Tuning an antibody against a ricin B lectin domain

The target is a ricin B lectin domain-containing protein from Clavulina sp. PMI_390, possibly just one domain of it: MKDGSAADGNPIILSTINTSRSQAWTFTPTLLFDPDIAPFFFLTHYDTGTVADLSPDSKNVVGGNKGASPTQIWTTEVVNKSQNLYYIRNVTRDTYLSINGSPNGTNPLLSTTNKQAWEVQPNANDGQLVRIYYPLSNFLIDLAASDSRPGAAIIVNSTQSPGLNQQWKIEAAT

The starting binder is an antibody Fv: VH: QVQLQQSGAELMKPGASVKISCKATGYTFTDYNIAWVKQRPGHGLEWIGEIDLDDGETNYNEKFKGKATFTADTSSNTAYMQLSSLTSEDSAVYYCARQDKLDKLLDYWGQGTTLTVSS VL: DIQMTQTTSSLSASLGDRVTISCRASQDIEIKLNWYQQKPDGTVKLLIYYARVLQSGVPSRFSGSGSGTDYSLTISNLEQEDIATYFCQQIKSLPSTFGGGTKLEIK

Structure prediction before any mutation:
């Protein structure tokens, strides 16, 4: 299943496709995520403050308390910067965010040797927040039930509005 | 309380072989690797290699292939390193260390075993 | 093989000083670097792993930093028990390799 719809609350070029300034190509949405400035980062869940981590066997991506493990450090590899497409790699395991098969709304988020692209879309109202989509779809990375407990499931789910469990901060890992 | 207890100091002649033991207590032996490290004055620390204590798989630094051989006895929670065809270059302190299988860090070290090779 | 260089082999400092020990890798090791302390009696202790994560039981005056090829260990408020030789280790690729060590002495 494939879906290329825009994120909730924003038009497809966010809000610019219908303005005169988009015709001049001088307006772009502000993206605070910049891998050149913060090459290594936590993926911090907006509402809970927990971060994307790995399960003890390093196969599943789960929520964790920030600072509890070096498996919480991620980096990007550019696939297409103008389209916000990246591979997202766990630095300590050299494995990539991925799912098995096509997105279905309940896919466990995995970390595997399979390089899979993700579309990182900034929130137009808060440039520190992103949604992380399976490309050309309305499915994205989701902390199930906003569960703040270590080991909480992170899945690929349908976009929701306001979808607090689907918004992430890219915080520099210093 | 993780502890790695190594066998005592050895005084050996050139051409001989020696076997250094490393007994582990305080954790599940087969859940970790054992790494071996050589230290000579002026040469710092050298990683000799590692043994996976679950399946017996070994990885050796190329510099030590043919010199060092790793074995283990899981019934006694003891790892061994044998050094063959000893020369004066083998005079050193040798450490065993517990190695995390995923993170590859050496979180607990044995006390060291001094080997002296002299004619 | 990845070479690890600690250009300062010996460092003198006074009690209470802030001390920085440097380590350079011959190629990018992506924070896959550990720091070890070897006391004069030969005992070895893991201090920091993945460049900056403090091992349990290690005093907070120790910290690590760096990325790419350049890394450092910082000891704030130097104490007598910190007299030791400090080694970095890369764990990016086999064979794992160590720096040559930096011996820390009191003035």

Residues marked HC (heavy chain) or LC (light chain) are the antibody's, and all others are the target's. Numbering is sequential along each chain. Every structure and outcome here comes from computation, with no assay behind it.

The site consists mostly of loops. CDR-L1 lies against Phe40, Arg89, Val91 and Asp94, CDR-L2 against Pro70, Thr92, Ala173 and Thr174, and CDR-H3 against Arg93. Each design is made from, and compared with, the best so far, called the parent sequence.

The first design changes LC Tyr50 to Gln, replacing a CDR-L2 ring that packs on Pro70 and Thr92. The predicted interaction loses much of its strength against the parent sequence. No reliable complex emerges, perhaps because a flexible amide cannot cover proline as a flat ring does.

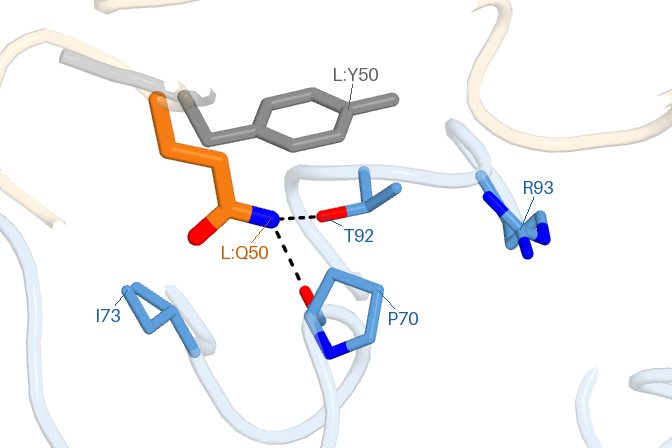
LC Tyr50 to Gln near Pro70, Thr92 and Arg93, with the old side chain gray, the new one orange and target residues blue. The close-ups each come from a single predicted structure, whose polar contacts are dashed; a bond that most other predictions lack is treated as absent in the text.

LC Arg52, in CDR-L2, hydrogen bonds to the Ala173 backbone and rests on Thr174. For LC Arg52 to Lys, predicted binding is higher. The lysine only grazes Thr174, so the contacts do not explain the gain. This design becomes the parent sequence.

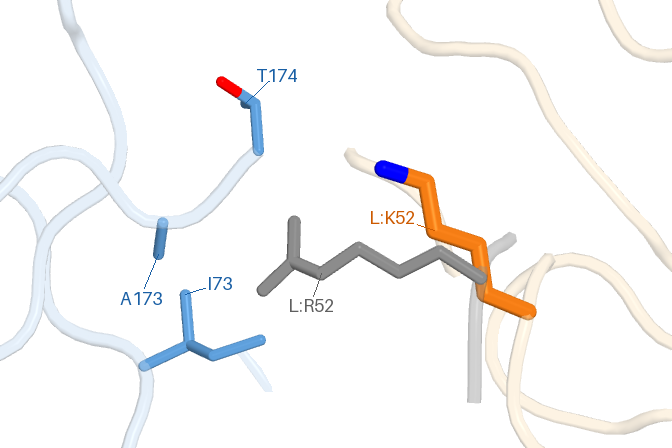
LC Arg52 to Lys, with Ile73, Ala173 and Thr174.

HC Asp103, in CDR-H3, forms a salt bridge with Arg93. What HC Asp103 to Arg does to modelled binding is weaken it greatly. The antibody's placement becomes uncertain, plausibly because attraction gives way to repulsion between positive charges.

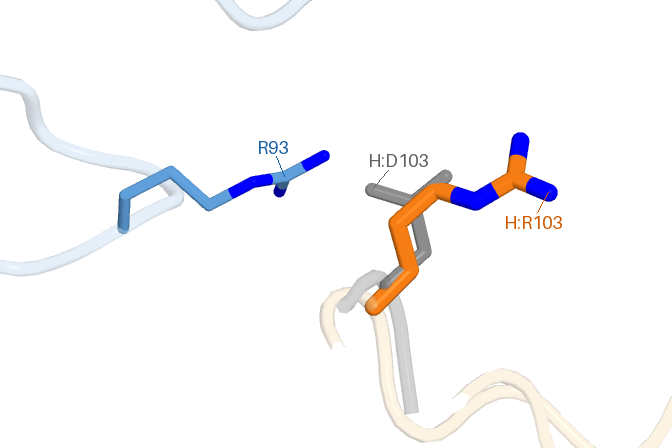
HC Asp103 to Arg near Arg93, with the variant laid onto the parent's pose.

In the current parent, LC Tyr50 hydrogen bonds to the Thr92 backbone as well as packing on Pro70 and Thr92. Once LC Tyr50 to Leu is made, the predicted interaction is severely undermined. No dependable binding mode remains, suggesting that hydrophobicity alone cannot replace the ring.

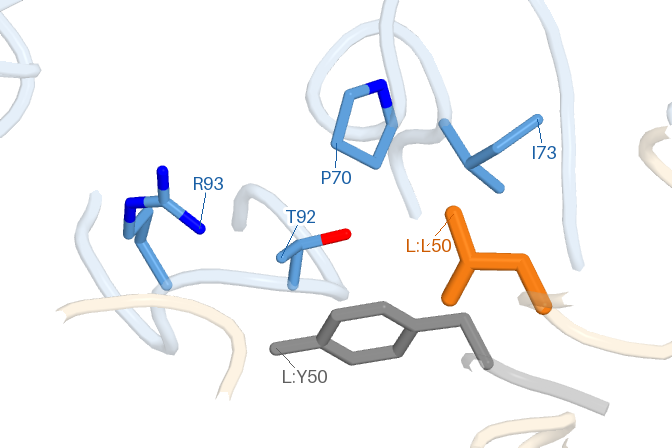
LC Tyr50 to Leu, with Pro70, Ile73, Thr92 and Arg93.

HC Asp103 to Gln puts a neutral amide in place of Arg93's salt-bridge partner. In comparison to the parent sequence, this binder shows a large loss of predicted affinity. Its orientation is unresolved. Glutamine brings no repulsion, so losing the negative charge is probably costly in itself.

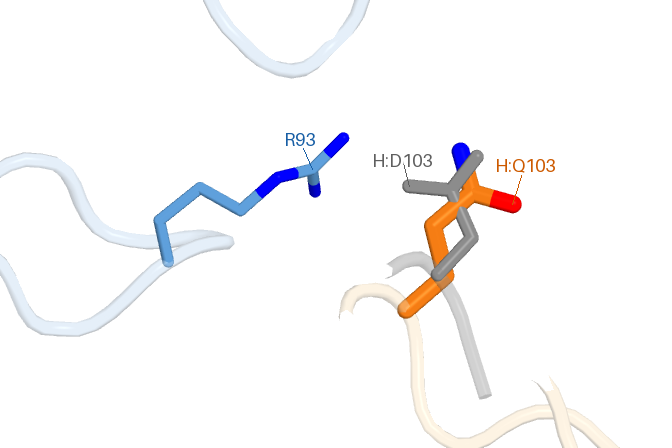
HC Asp103 to Gln beside Arg93.

LC Glu30, in CDR-L1, packs on Phe40 and forms a salt bridge with Arg89, while lying near the like-charged Asp94. LC Glu30 to Phe sharply weakens predicted binding. No trustworthy pose results. A ring might suit Phe40, but it cannot pair with Arg89's charge.

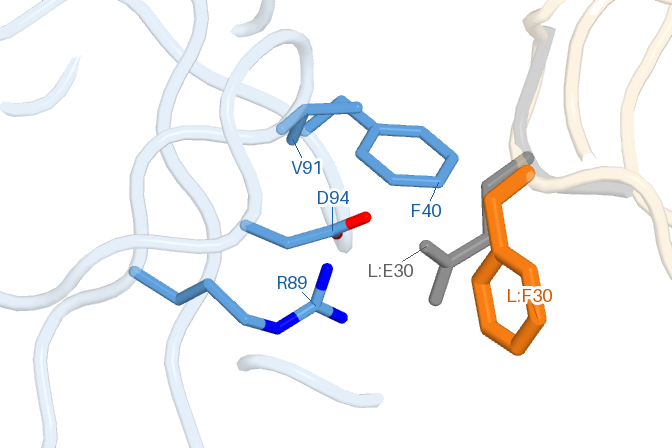
LC Glu30 to Phe, with Phe40, Arg89, Val91 and Asp94.

The next design combines LC Glu30 to Asp, LC Lys32 to Ile and LC Tyr49 to Pro. LC Glu30 meets Phe40 and Arg89. LC Lys32 packs on Val91, hydrogen bonds to its backbone and pairs with Asp94, close to the positive Arg89. Framework residue LC Tyr49 brushes Pro70. The variant's computed interaction is far weaker than the parent's, with no settled arrangement. Shorter reach, lost polar bonds or a proline-distorted backbone could each contribute, and this design cannot separate them.

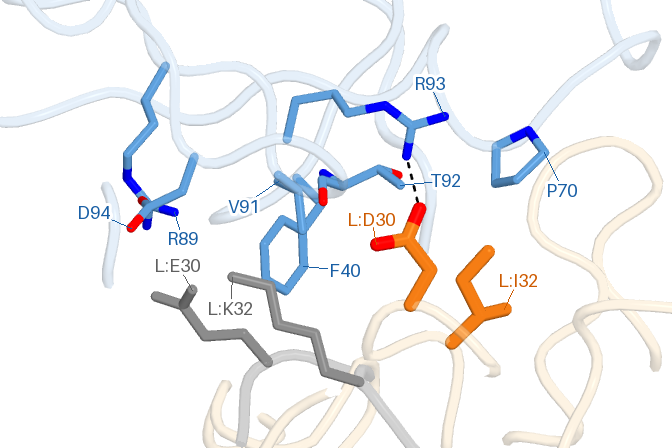
LC Lys32 to Ile and LC Glu30 to Asp, with Phe40, Arg89, Val91 and Asp94 among the target residues shown.

HC Leu102, in CDR-H3, packs against Arg93. For HC Leu102 to Val, expected binding is much lower. The complex is poorly defined. Valine is shorter and branches nearer the backbone, so it may miss Arg93 or reshape the loop.

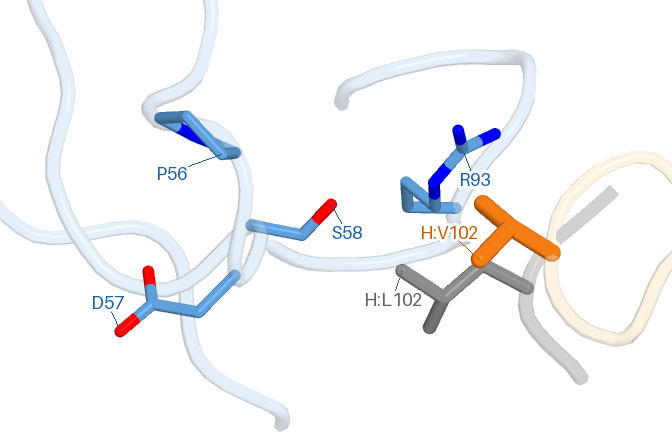
HC Leu102 to Val, with Pro56, Asp57, Ser58 and Arg93.

HC Leu53, in CDR-H2, has no consistent target contact. HC Leu53 to Ala leaves predicted binding about as it is. Alanine also stays clear of the target, which likely explains the tolerance. The parent sequence is retained.

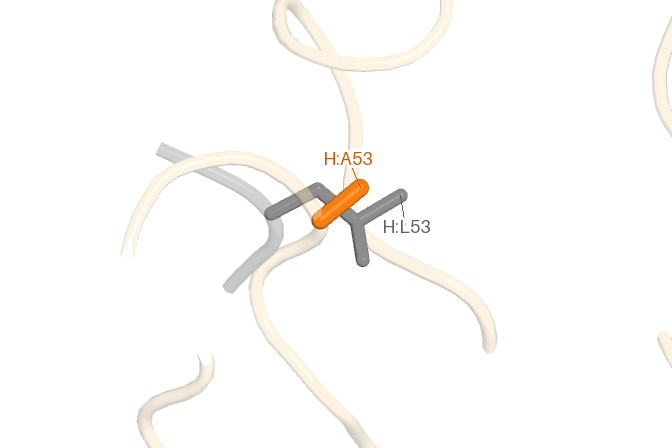
HC Leu53 to Ala, with no target residue close enough to draw.

LC Val53, in CDR-L2, packs on Pro70. Once LC Val53 to Trp is made, the modelled interaction is strengthened. Tryptophan lies against Ser69, Pro70 and Ile73 and hydrogen bonds to the Gly67 backbone, while LC Lys52 gains a hydrogen bond to the Ala173 backbone. The indole probably suits this patch by offering both a broad face and an NH donor. This is the new parent sequence.

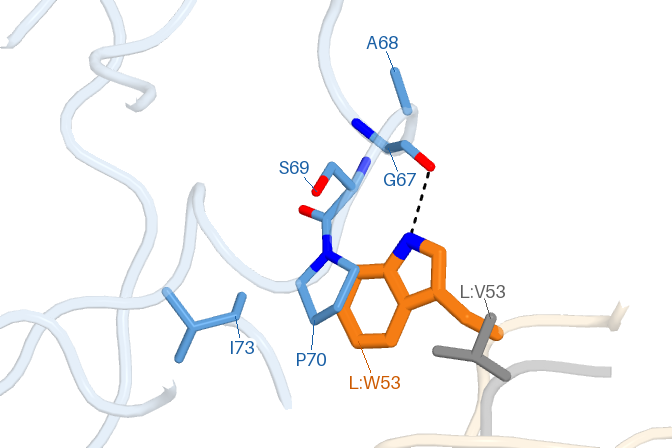
LC Val53 to Trp, with Gly67, Ala68, Ser69, Pro70 and Ile73.

LC Lys32 to His replaces the residue that engages Val91 and pairs with Asp94 near Arg89. Compared with the parent sequence, the binder shows essentially no change in predicted affinity. Histidine keeps the Val91 packing and backbone hydrogen bond, shedding both the salt bridge and the like-charge neighbor, effects that may cancel. Elsewhere, HC Leu102 meets Asp57, and LC Lys92 approaches the similarly charged Arg89. The change is not carried forward.

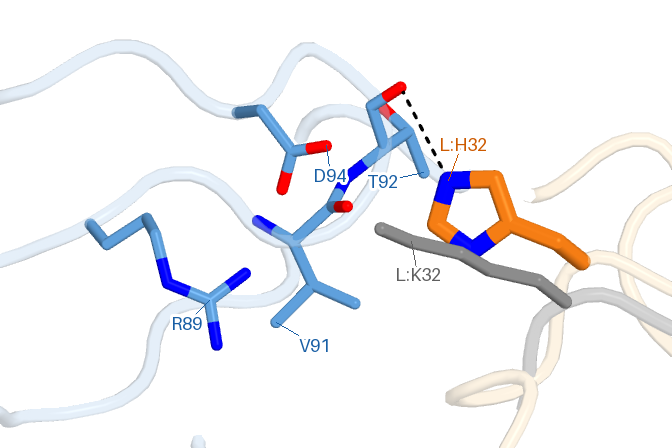
LC Lys32 to His, with Arg89, Val91, Thr92 and Asp94.

LC Glu30 to Asp, now alone, shortens the acid that touches Phe40 and Arg89. This change weakens predicted binding. Aspartate keeps the same partners and still sits near Asp94, so the contacts give no clear cause, though its shorter reach may worsen their geometry.

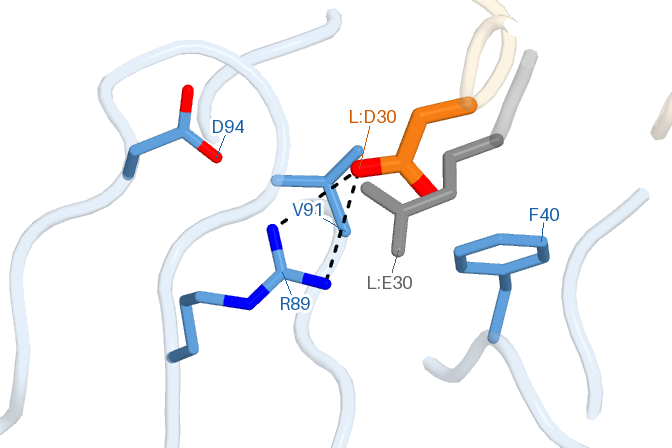
LC Glu30 to Asp, with Phe40, Arg89, Val91 and Asp94.

LC Glu30 to Leu places a hydrocarbon at that same Phe40 and Arg89 contact. The modelled interaction loses a great deal of strength against the parent. Leucine only skims Phe40, Arg89 and Val91, and LC Lys32 is no longer near Arg89. Taken together, the variants suggest that both glutamate's charge and its length matter.

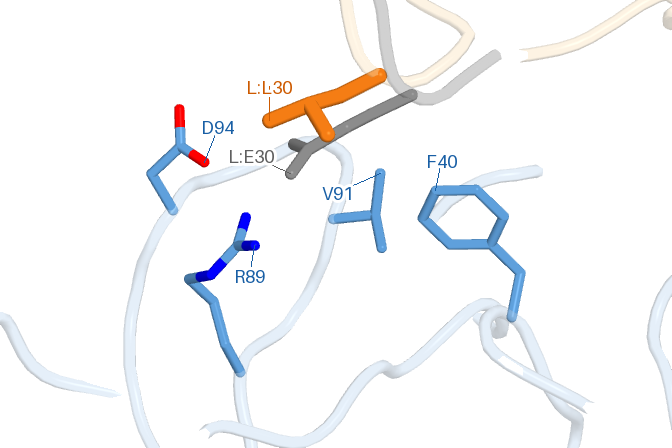
LC Glu30 to Leu, with Phe40, Arg89, Val91 and Asp94.

LC Tyr50 to Phe removes the hydroxyl from the ring lying on Pro70 and Thr92. For this change, predicted binding is roughly steady, and the parent stays. Phenylalanine preserves both contacts, pointing to the ring as the important feature. Unexpectedly, the HC Asp103 salt bridge to Arg93 disappears without a net penalty.

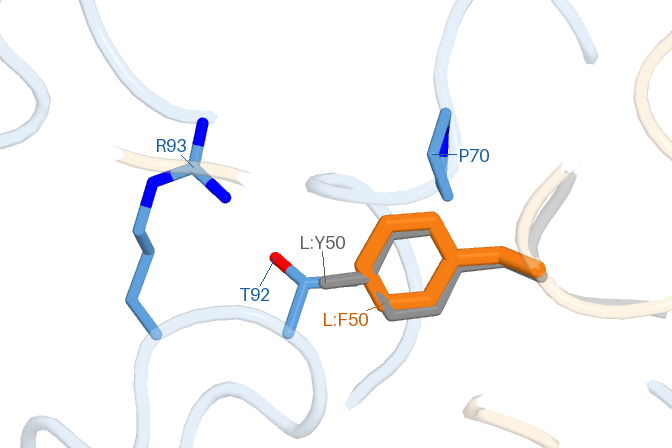
LC Tyr50 to Phe, with Pro70, Thr92 and Arg93.

HC Asp103 to Phe swaps the acid paired with Arg93 for an aromatic ring. The effect on computed binding is to weaken it greatly. The ring settles against Pro70, Thr71 and Thr92, which apparently cannot make up for the acid. Since the previous design tolerates losing the salt bridge, aspartate may also help shape the loop.

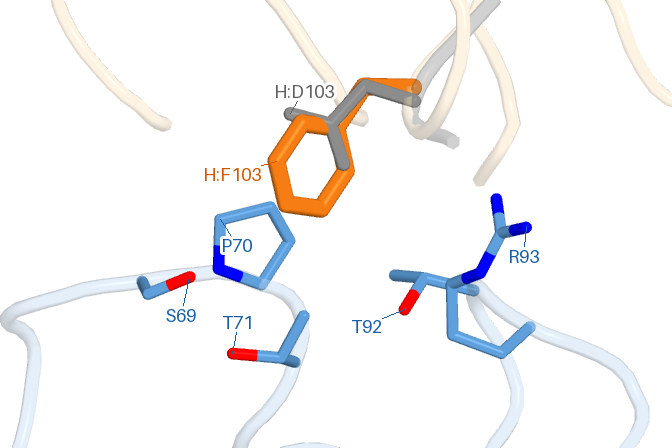
HC Asp103 to Phe, with Pro70, Thr71, Thr92 and Arg93.

LC Trp53 covers Ser69, Pro70 and Ile73 and bonds to the Gly67 backbone. Once LC Trp53 to Met is made, the predicted interaction is heavily undermined. Methionine makes only glancing contact with Gly67, Ser69 and Pro70. Like valine, it lacks the broad face and hydrogen-bond donor that seem useful here.

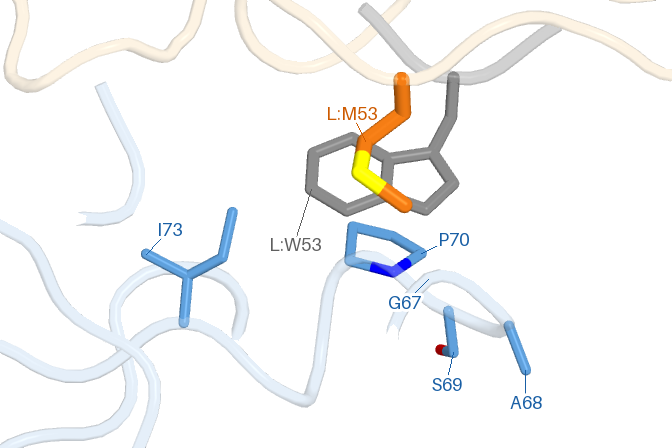
LC Trp53 to Met, with Gly67, Ala68, Ser69, Pro70 and Ile73.

Another design combines HC Gln99 to Lys, LC Leu33 to Val and LC Lys52 to Trp. The first two, in CDR-H3 and CDR-L1, make no lasting target contact, while LC Lys52 hydrogen bonds to the Ala173 backbone. In comparison to the parent sequence, this binder shows a gain in predicted affinity. LC Trp52 packs on Ala173 and Thr174, the other two remain out of contact, and HC Leu102 stops packing on Arg93 but has a backbone hydrogen bond to it. The new packing may help, although no single change can be credited. All three are kept.

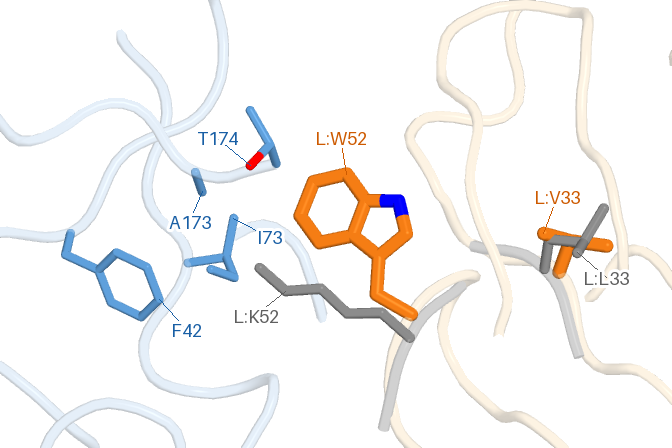
LC Lys52 to Trp and LC Leu33 to Val, with Phe42, Ile73, Ala173 and Thr174.

That design is the best overall, with a confidently modelled interface and far stronger predicted binding than the start. It carries HC Lys99, LC Val33, LC Trp52 and LC Trp53: VH: QVQLQQSGAELMKPGASVKISCKATGYTFTDYNIAWVKQRPGHGLEWIGEIDLDDGETNYNEKFKGKATFTADTSSNTAYMQLSSLTSEDSAVYYCARKDKLDKLLDYWGQGTTLTVSS VL: DIQMTQTTSSLSASLGDRVTISCRASQDIEIKVNWYQQKPDGTVKLLIYYAWWLQSGVPSRFSGSGSGTDYSLTISNLEQEDIATYFCQQIKSLPSTFGGGTKLEIK

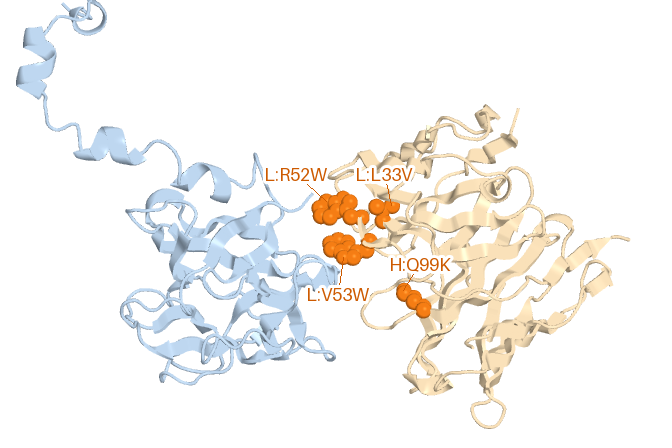
The final complex, with the target pale blue, the binder pale orange and side chains that differ from the start as orange spheres.

Against this target, the predictions favor aromatic rings around Pro70: Tyr or Phe at LC 50, and Trp at LC 53, where it also reaches the Gly67 backbone. They favor acids facing the arginines, with Glu at LC 30 for Arg89 and Asp at HC 103 for Arg93, alongside Leu at HC 102. At LC 32, Lys and His both supply packing and a hydrogen bond to Val91, beside LC Ile31, which rests on Phe40 and Val91 and is never varied. LC 52 is more permissive, with Lys preferred to Arg and Trp present in the best combination. The predictions argue against removing either acid's charge, shortening LC Glu30 or HC Leu102, and trading the rings at LC 50 and LC 53 for flexible side chains.